Client: The target is the CRISPR-associated endoribonuclease Cas2 from Alphaproteobacteria: MALFVISYDLHNQRDYPRIWQRLEELGAAKLLESLWLLDINNSTTEVRDHLKSYIDQDDSLAVIELKQGSMWATVRAMPNGINWLKQHLRS

The starting nanobody, numbered sequentially along its chain, is: QVQLQESGGGLVQAGGSLRLSCAVSGSGIRIGFIGWYRQAPGKQREFVASINSGGKIIYRDSVKGRFTISRDNAKNTVYLQMNSLKPEDTAVYYCNALITDYNLGGARTLYWGQGTQVTVSS

A model of the two together, with the target as the first chain:
């Protein structure tokens, strides 16, 4: 299992429901409006290539792998993302 | 070892029908969502239809009423029944699934099949 931070910049409002739904189906946890956290057994490029199908060619997407034991801090972040951080990174 | 194998593609006249199958091989697994994507030459791969573990089905608008996704849990197989086919449906169709593998401690992995060609002639 690998841990990922996923963030995007979308230029078309219609793209949000598509990428949100797929991220939810992957079991990702939303931390901020455009920042999600995911644990999955795929490479960074496999995750990027899967999610690329849900954005337009003028949109941006980043997928960054987190190392086990990475530190974190938040202010007014979303509860599901905070719970994900506590579960996966608190050690 | 988990693998996805598509079958059922081919050449068909406009207005015709095809049934695609995606067989998921492996024991000790659970299928989360599974669905179909397609890619025509020179175009981006696009979503077609999916069914999740709770049975929720989603279709691309352009295929609603013509395509039906279904699942046979006993065979770990998903089907795409494609009726009233049009030349614009010509593409390579890919199966894609989120799989939980209990032999690997419940690891969740995205798998893609190799694709099956569908060609609709006018």

Consultant: All structures and binding changes here are computed, not measured in the lab.

Client: Is L98G/L110F, in the nanobody's CDR3, an upgrade over the starting design?

Consultant: No, it's a predicted sideways move. Gly98 gives up packing on the target's Leu26, while Phe110 keeps the leucine's contacts and reaches further, to the target's Glu46 and Val47. The binder's Arg108 also loses its salt bridge to target Asp39. Gains and losses may cancel, and the starting design remains the baseline.

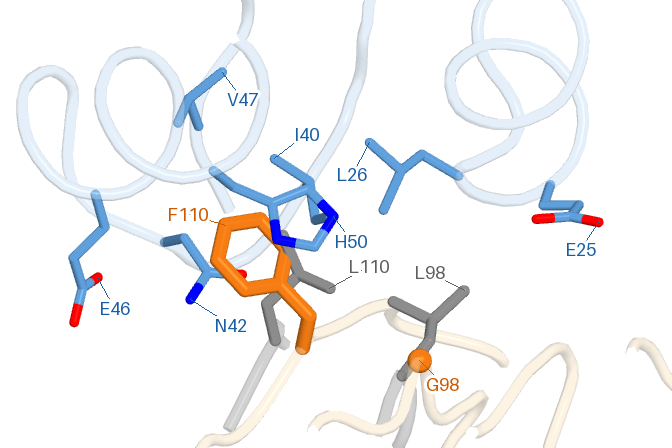
L98G/L110F near target Leu26, Ile40 and His50, with old side chains gray, new ones orange and target residues blue. These views use one predicted model apiece and draw its polar contacts as dashes; a bond that most other predictions lack is treated as absent in the text.

Client: Is G54R/L98F/A107V favourable for binding?

Consultant: Yes, it's predicted to be favourable, and becomes the baseline. In CDR3, Phe98 extends the leucine's packing from target Leu26 to Ile40, plausibly covering that hydrophobic patch better. Val107 rests on target Asn41 as alanine does, and CDR2 position 54 makes no steady contact either way. The mutations arrive together, so the credit is uncertain.

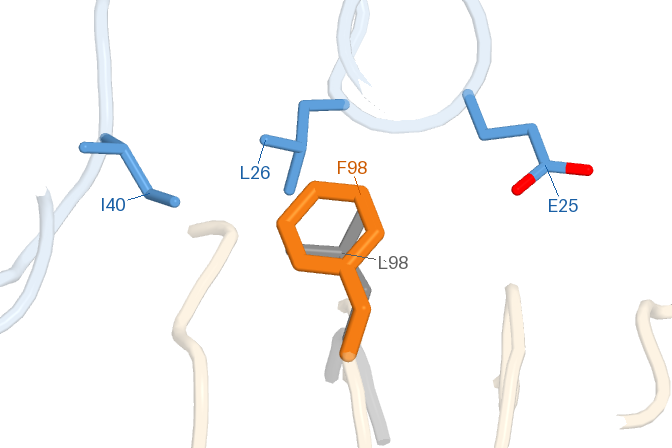
L98F beside target Glu25, Leu26 and Ile40.

Client: How would you categorise R108K, in CDR3?

Consultant: Affinity-neutral in the prediction, so the baseline stays. Like arginine, lysine forms a salt bridge with target Asp39 and hydrogen bonds to the backbone of Leu26 and Asp39. Either long, positive side chain seems to serve.

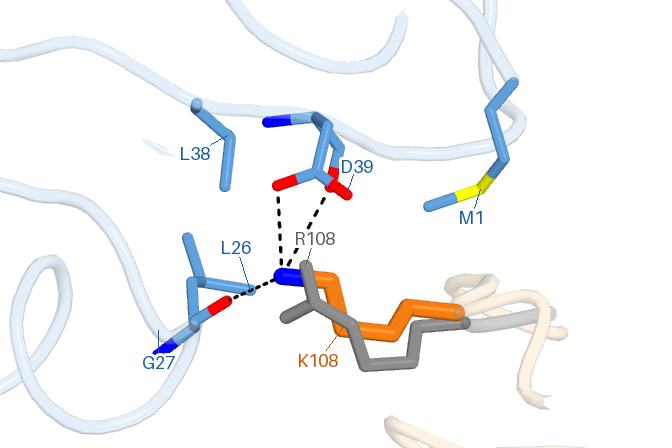
R108K among target Met1, Leu26 and Asp39.

Client: I58Y, in CDR2: good idea or bad idea?

Consultant: Good idea, as predicted affinity rises. Ile58 only grazes Gln21 on a target helix, whereas tyrosine packs against it and adds a hydrogen bond. A longer side chain with a polar tip apparently suits that amide. Tyr58 joins the baseline.

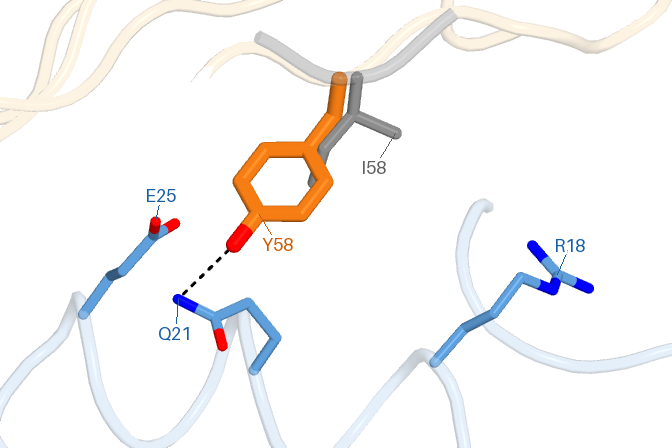
I58Y near target Arg18, Gln21 and Glu25.

Client: Is N52D/R108K/T109D an upgrade?

Consultant: No, it's a large predicted downgrade. In CDR2, Asn52 hydrogen bonds to target Glu25, and aspartate replaces that bond with like charges side by side. Lys108 keeps its salt bridge and was tolerated alone, while Asp109 in CDR3 still bonds to target Asn41. Repulsion is the visible suspect, though Asp109 may contribute.

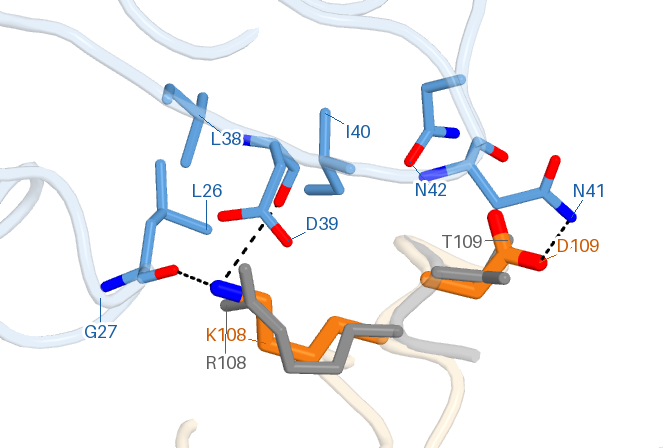
R108K and T109D near target Asp39, Ile40 and Asn41.

Client: Is T109L a favourable change?

Consultant: No, it's predicted to be strongly unfavourable. Thr109 both packs on and hydrogen bonds to Asn41 in a target loop, and leucine keeps only the packing. The lost hydroxyl probably matters, and the extra bulk may too.

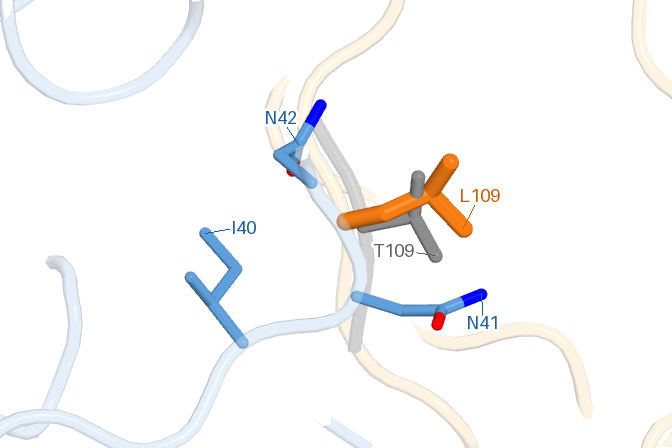
T109L beside target Ile40, Asn41 and Asn42.

Client: Which category fits S50R/N52T, both in CDR2?

Consultant: Sharply affinity-reducing, by prediction. Ser50 hydrogen bonds to target Arg22, and arginine instead puts a positive charge beside it, though it gains a salt bridge with Glu25. Thr52 loses the asparagine's bond to Glu25, and the binder's Phe33 and Phe47 lose packing on target His50 and Tyr54. The new salt bridge apparently cannot compensate.

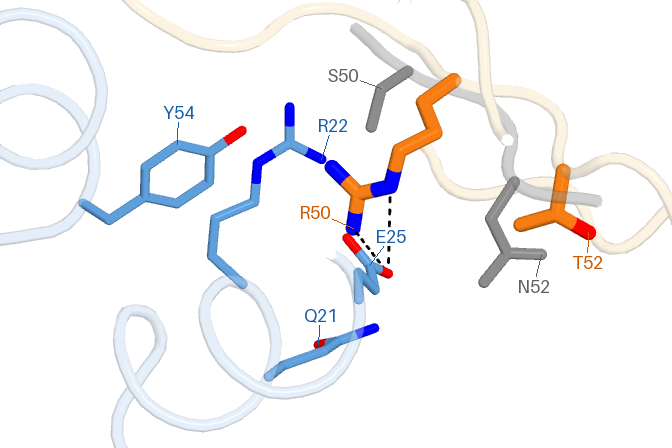
S50R/N52T facing target Arg22 and Glu25.

Client: Good or bad idea: F33E/N52R/L110T?

Consultant: Bad idea; predicted binding drops steeply, and no reliable bound arrangement emerges. In the baseline, CDR1's Phe33 lies against target Arg22, Glu25, Leu26 and His50, and Leu110 covers Leu26, Ile40, Asn42 and His50. Making both polar probably strips away central packing, but their effects can't be separated from that of Arg52.

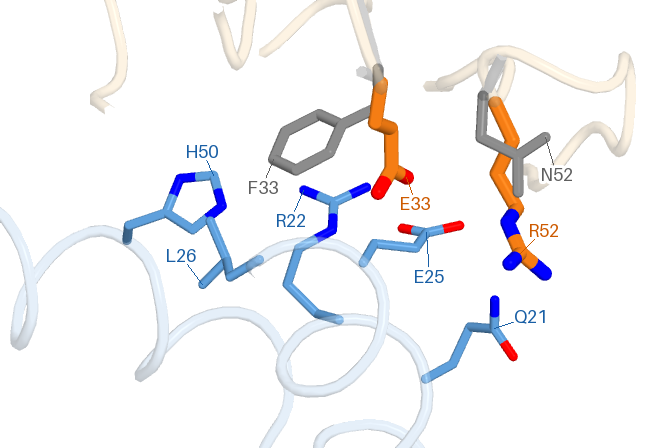
F33E and N52R laid onto the baseline's pose, near target Arg22, Glu25 and Leu26.

Client: Does R108M upgrade the baseline?

Consultant: No, it's a major predicted downgrade, and the complex can't be placed with confidence. Methionine is long but uncharged, so it cannot reproduce arginine's salt bridge to target Asp39 or its hydrogen bonds to the target backbone. Since lysine works, positive charge looks more important than length alone.

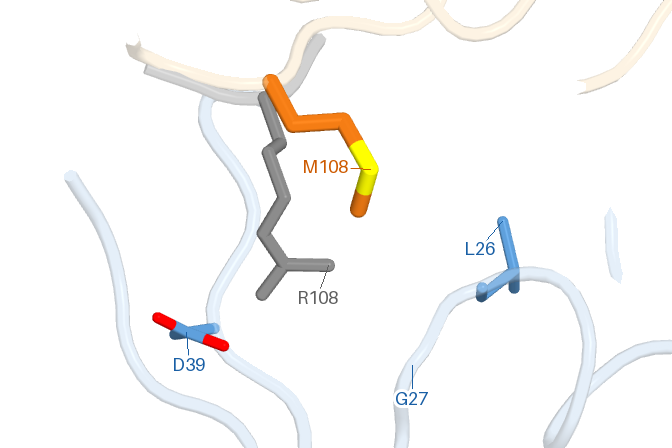
R108M near target Leu26, Gly27 and Asp39.

Client: Would Y58S/F98I/R108I be favourable?

Consultant: No, the prediction is very unfavourable. Ser58 loses target Gln21. Ile98 leaves target Ile40 and sits against Arg22, Glu25 and Leu26. Ile108 keeps the backbone pairing with target Asn41 but loses the salt bridge and side-chain hydrogen bonds. Each loss could contribute.

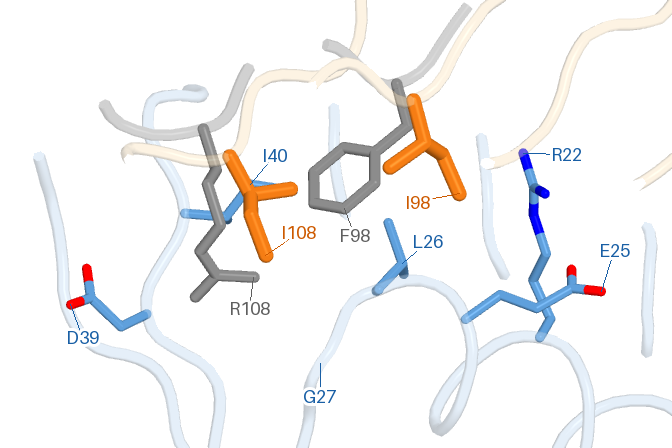
F98I and R108I near target Leu26, Asp39 and Ile40.

Client: Categorise F33Y/N52D.

Consultant: Affinity-reducing, as modelled. Tyr33 gains a hydrogen bond to target His50 but loses the phenylalanine's packing on Arg22, Glu25 and Leu26. Asp52 again sets a negative charge beside target Glu25. Both variants carrying it fare worse, which suggests repulsion without isolating it.

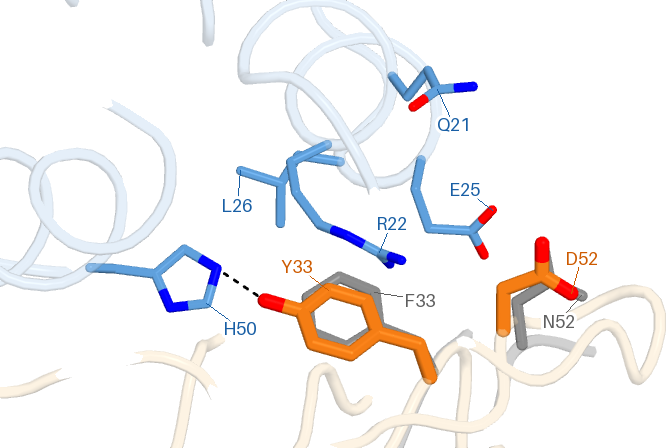
F33Y/N52D beside target Glu25, Leu26 and His50.

Client: Is T109V/L110R a good idea?

Consultant: No, expected binding falls a long way, with no dependable docking. Valine resembles threonine but lacks a hydroxyl to bond with target Asn41. Arginine brings charge where Leu110 meets the target's hydrophobic Leu26 and Ile40. Either could be responsible.

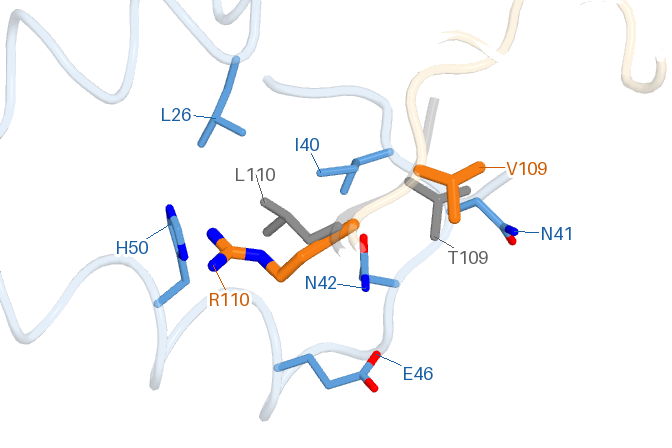
T109V/L110R laid onto the baseline's pose, near target Leu26, Ile40 and Asn41.

Client: Is the reversion V107A an upgrade?

Consultant: No, a sideways move in the prediction. Valine packs on target Asn41, while alanine merely brushes it and Met1. That packing seems dispensable, making Phe98 a likelier source of the earlier gain, although Arg54 is untested alone. The baseline keeps valine.

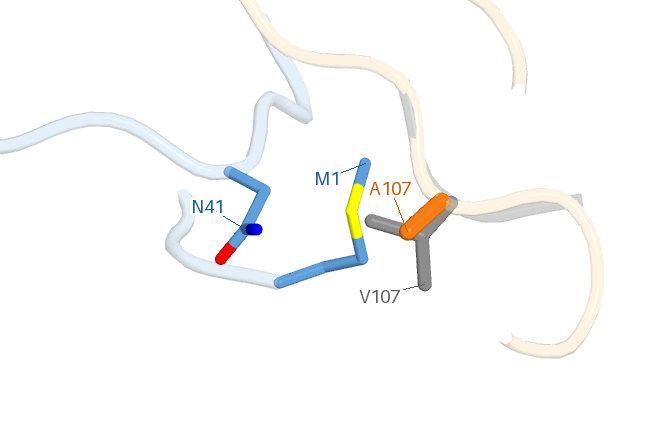
V107A beside target Met1 and Asn41.

Client: Is Y58M/F98H/L110F favourable?

Consultant: No, it's computed to be unfavourable. Met58 packs on target Gln21 and Tyr54 but lacks the tyrosine's hydrogen bond. His98 loses target Ile40, and Phe110 gains Glu46 and Val47 but leaves Leu26. Thinner coverage of the hydrophobic patch may outweigh even a new salt bridge from binder Asp61 to target Arg18.

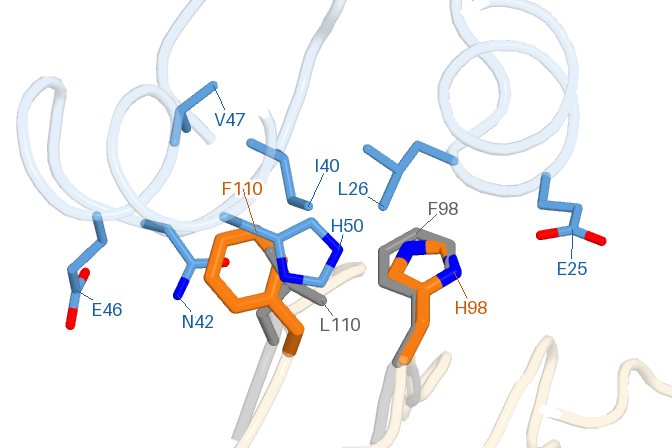
F98H and L110F around target Leu26, Ile40 and His50.

Client: How does S50N/N96D classify?

Consultant: Affinity-enhancing in the prediction, and it becomes the baseline. Asn50 bonds to target Arg22 just as serine does, and position 96, in CDR3, is only in slight contact with target His50 before and after. The contacts don't explain this gain.

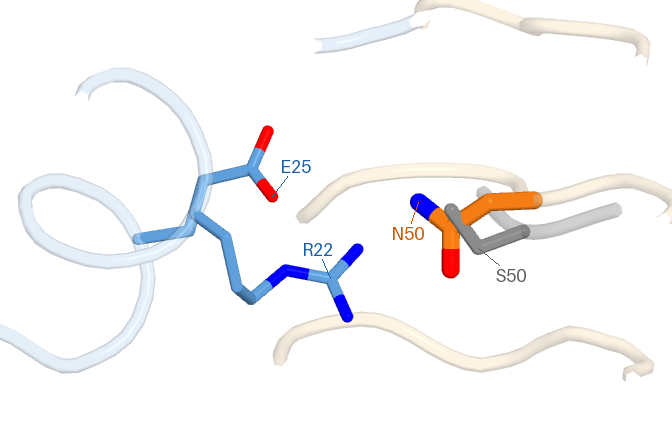
S50N beside target Arg22 and Glu25.

Client: R108S: good idea or bad?

Consultant: Bad idea; modelled binding drops. Serine preserves the backbone pairing with target Asn41 but loses the salt bridge to Asp39, the bonds to the backbone of Leu26 and Asp39, and packing on Met1. It is presumably too short, and it has no charge.

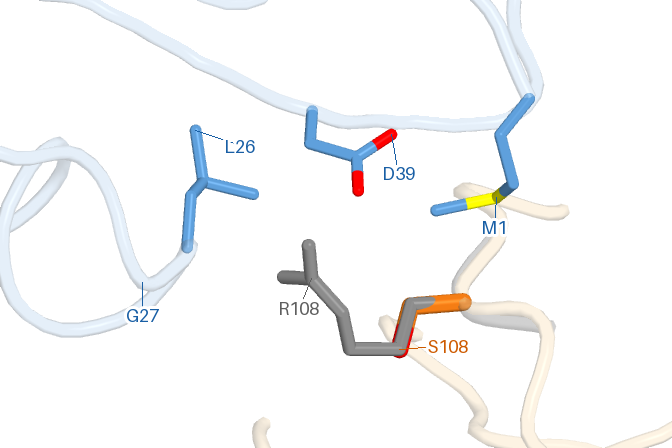
R108S near target Met1, Leu26 and Asp39.

Client: Is N50W an upgrade over the baseline?

Consultant: No, it's predicted to move sideways. Tryptophan trades the hydrogen bond to target Arg22 for packing on Pro17, Arg22, Glu25 and Tyr54. The binder's framework gains hydrogen bonds to the target backbone, but its Tyr58 loses the bond to Gln21. The exchange looks even, and Asn50 stays.

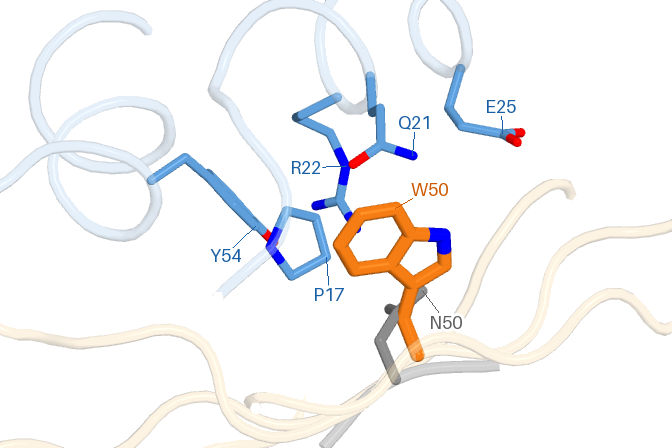
N50W among target Pro17, Arg22, Glu25 and Tyr54.

Client: Is N50Y/L110Y a favourable change?

Consultant: It's predicted to be neutral, so the baseline stands. Tyr50 swaps the bond to target Arg22 for packing there and bonds to Gln21 and Glu25. Tyr110 bonds to target His50 but leaves Leu26 and Ile40. New polar contacts may simply offset lost hydrophobic ones.

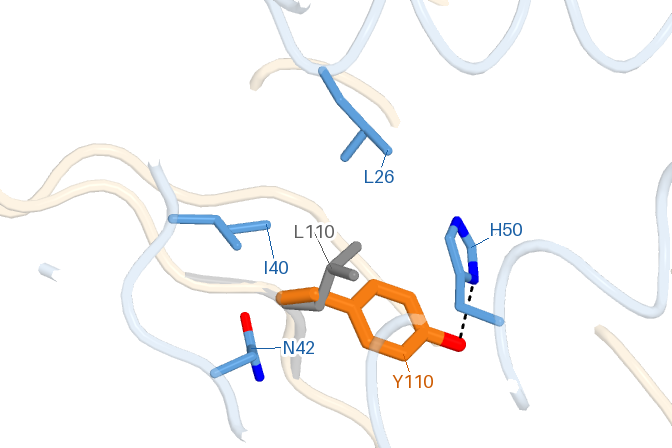
L110Y near target Leu26, Ile40, Asn42 and His50.

Client: Categorise the reversion N50S.

Consultant: Affinity-neutral, as computed, and the baseline is unchanged. Serine keeps the hydrogen bond to target Arg22, and the binder's Asp96 now bonds to target His50. Since undoing Asn50 costs little, Asp96 is the likelier source of that pair's gain.

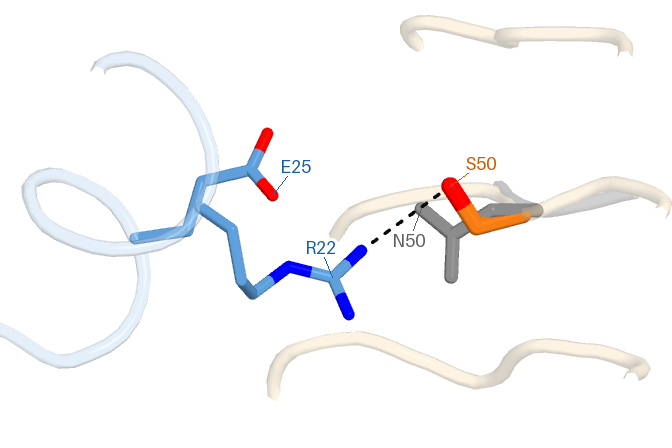
N50S beside target Arg22 and Glu25.

Client: Which design comes out best overall?

Consultant: The one carrying S50N/G54R/I58Y/N96D/L98F/A107V. It has a confidently modelled interface and is predicted to bind far better than the starting nanobody: QVQLQESGGGLVQAGGSLRLSCAVSGSGIRIGFIGWYRQAPGKQREFVANINSRGKIYYRDSVKGRFTISRDNAKNTVYLQMNSLKPEDTAVYYCDAFITDYNLGGVRTLYWGQGTQVTVSS

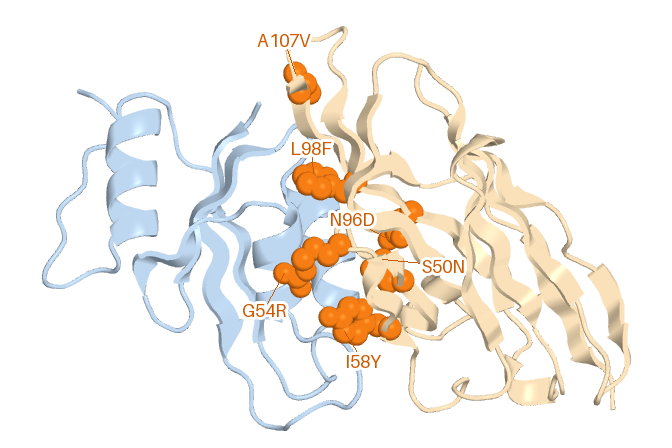
The whole final complex, with the target pale blue, the binder pale orange and side chains that differ from the start as orange spheres.

Client: What does this target want from a binder?

Consultant: The predictions favour a hydrophobic centre with well-matched polar contacts around it. The binder's Phe33, Phe98 and Leu110 cover target Leu26 and neighbouring Ile40 or His50. Position 108 needs a long, positive side chain, arginine or lysine, for target Asp39, and position 109 does best with threonine bonding to Asn41.

Along the target helix, the predictions favour the binder's Tyr58 against Gln21 and Asn52 against Glu25. Asp96 near target His50 probably helps. Position 50 accepts small polar or aromatic residues, and position 107 takes alanine or valine.

They argue against uncharged residues at 108 and leucine at 109. Less certainly, because these changes come in combinations, they also argue against charge at 33 or 110, and against like charges facing target Arg22 or Glu25. Extra contacts alone are no guarantee of stronger predicted binding, especially when they displace existing ones.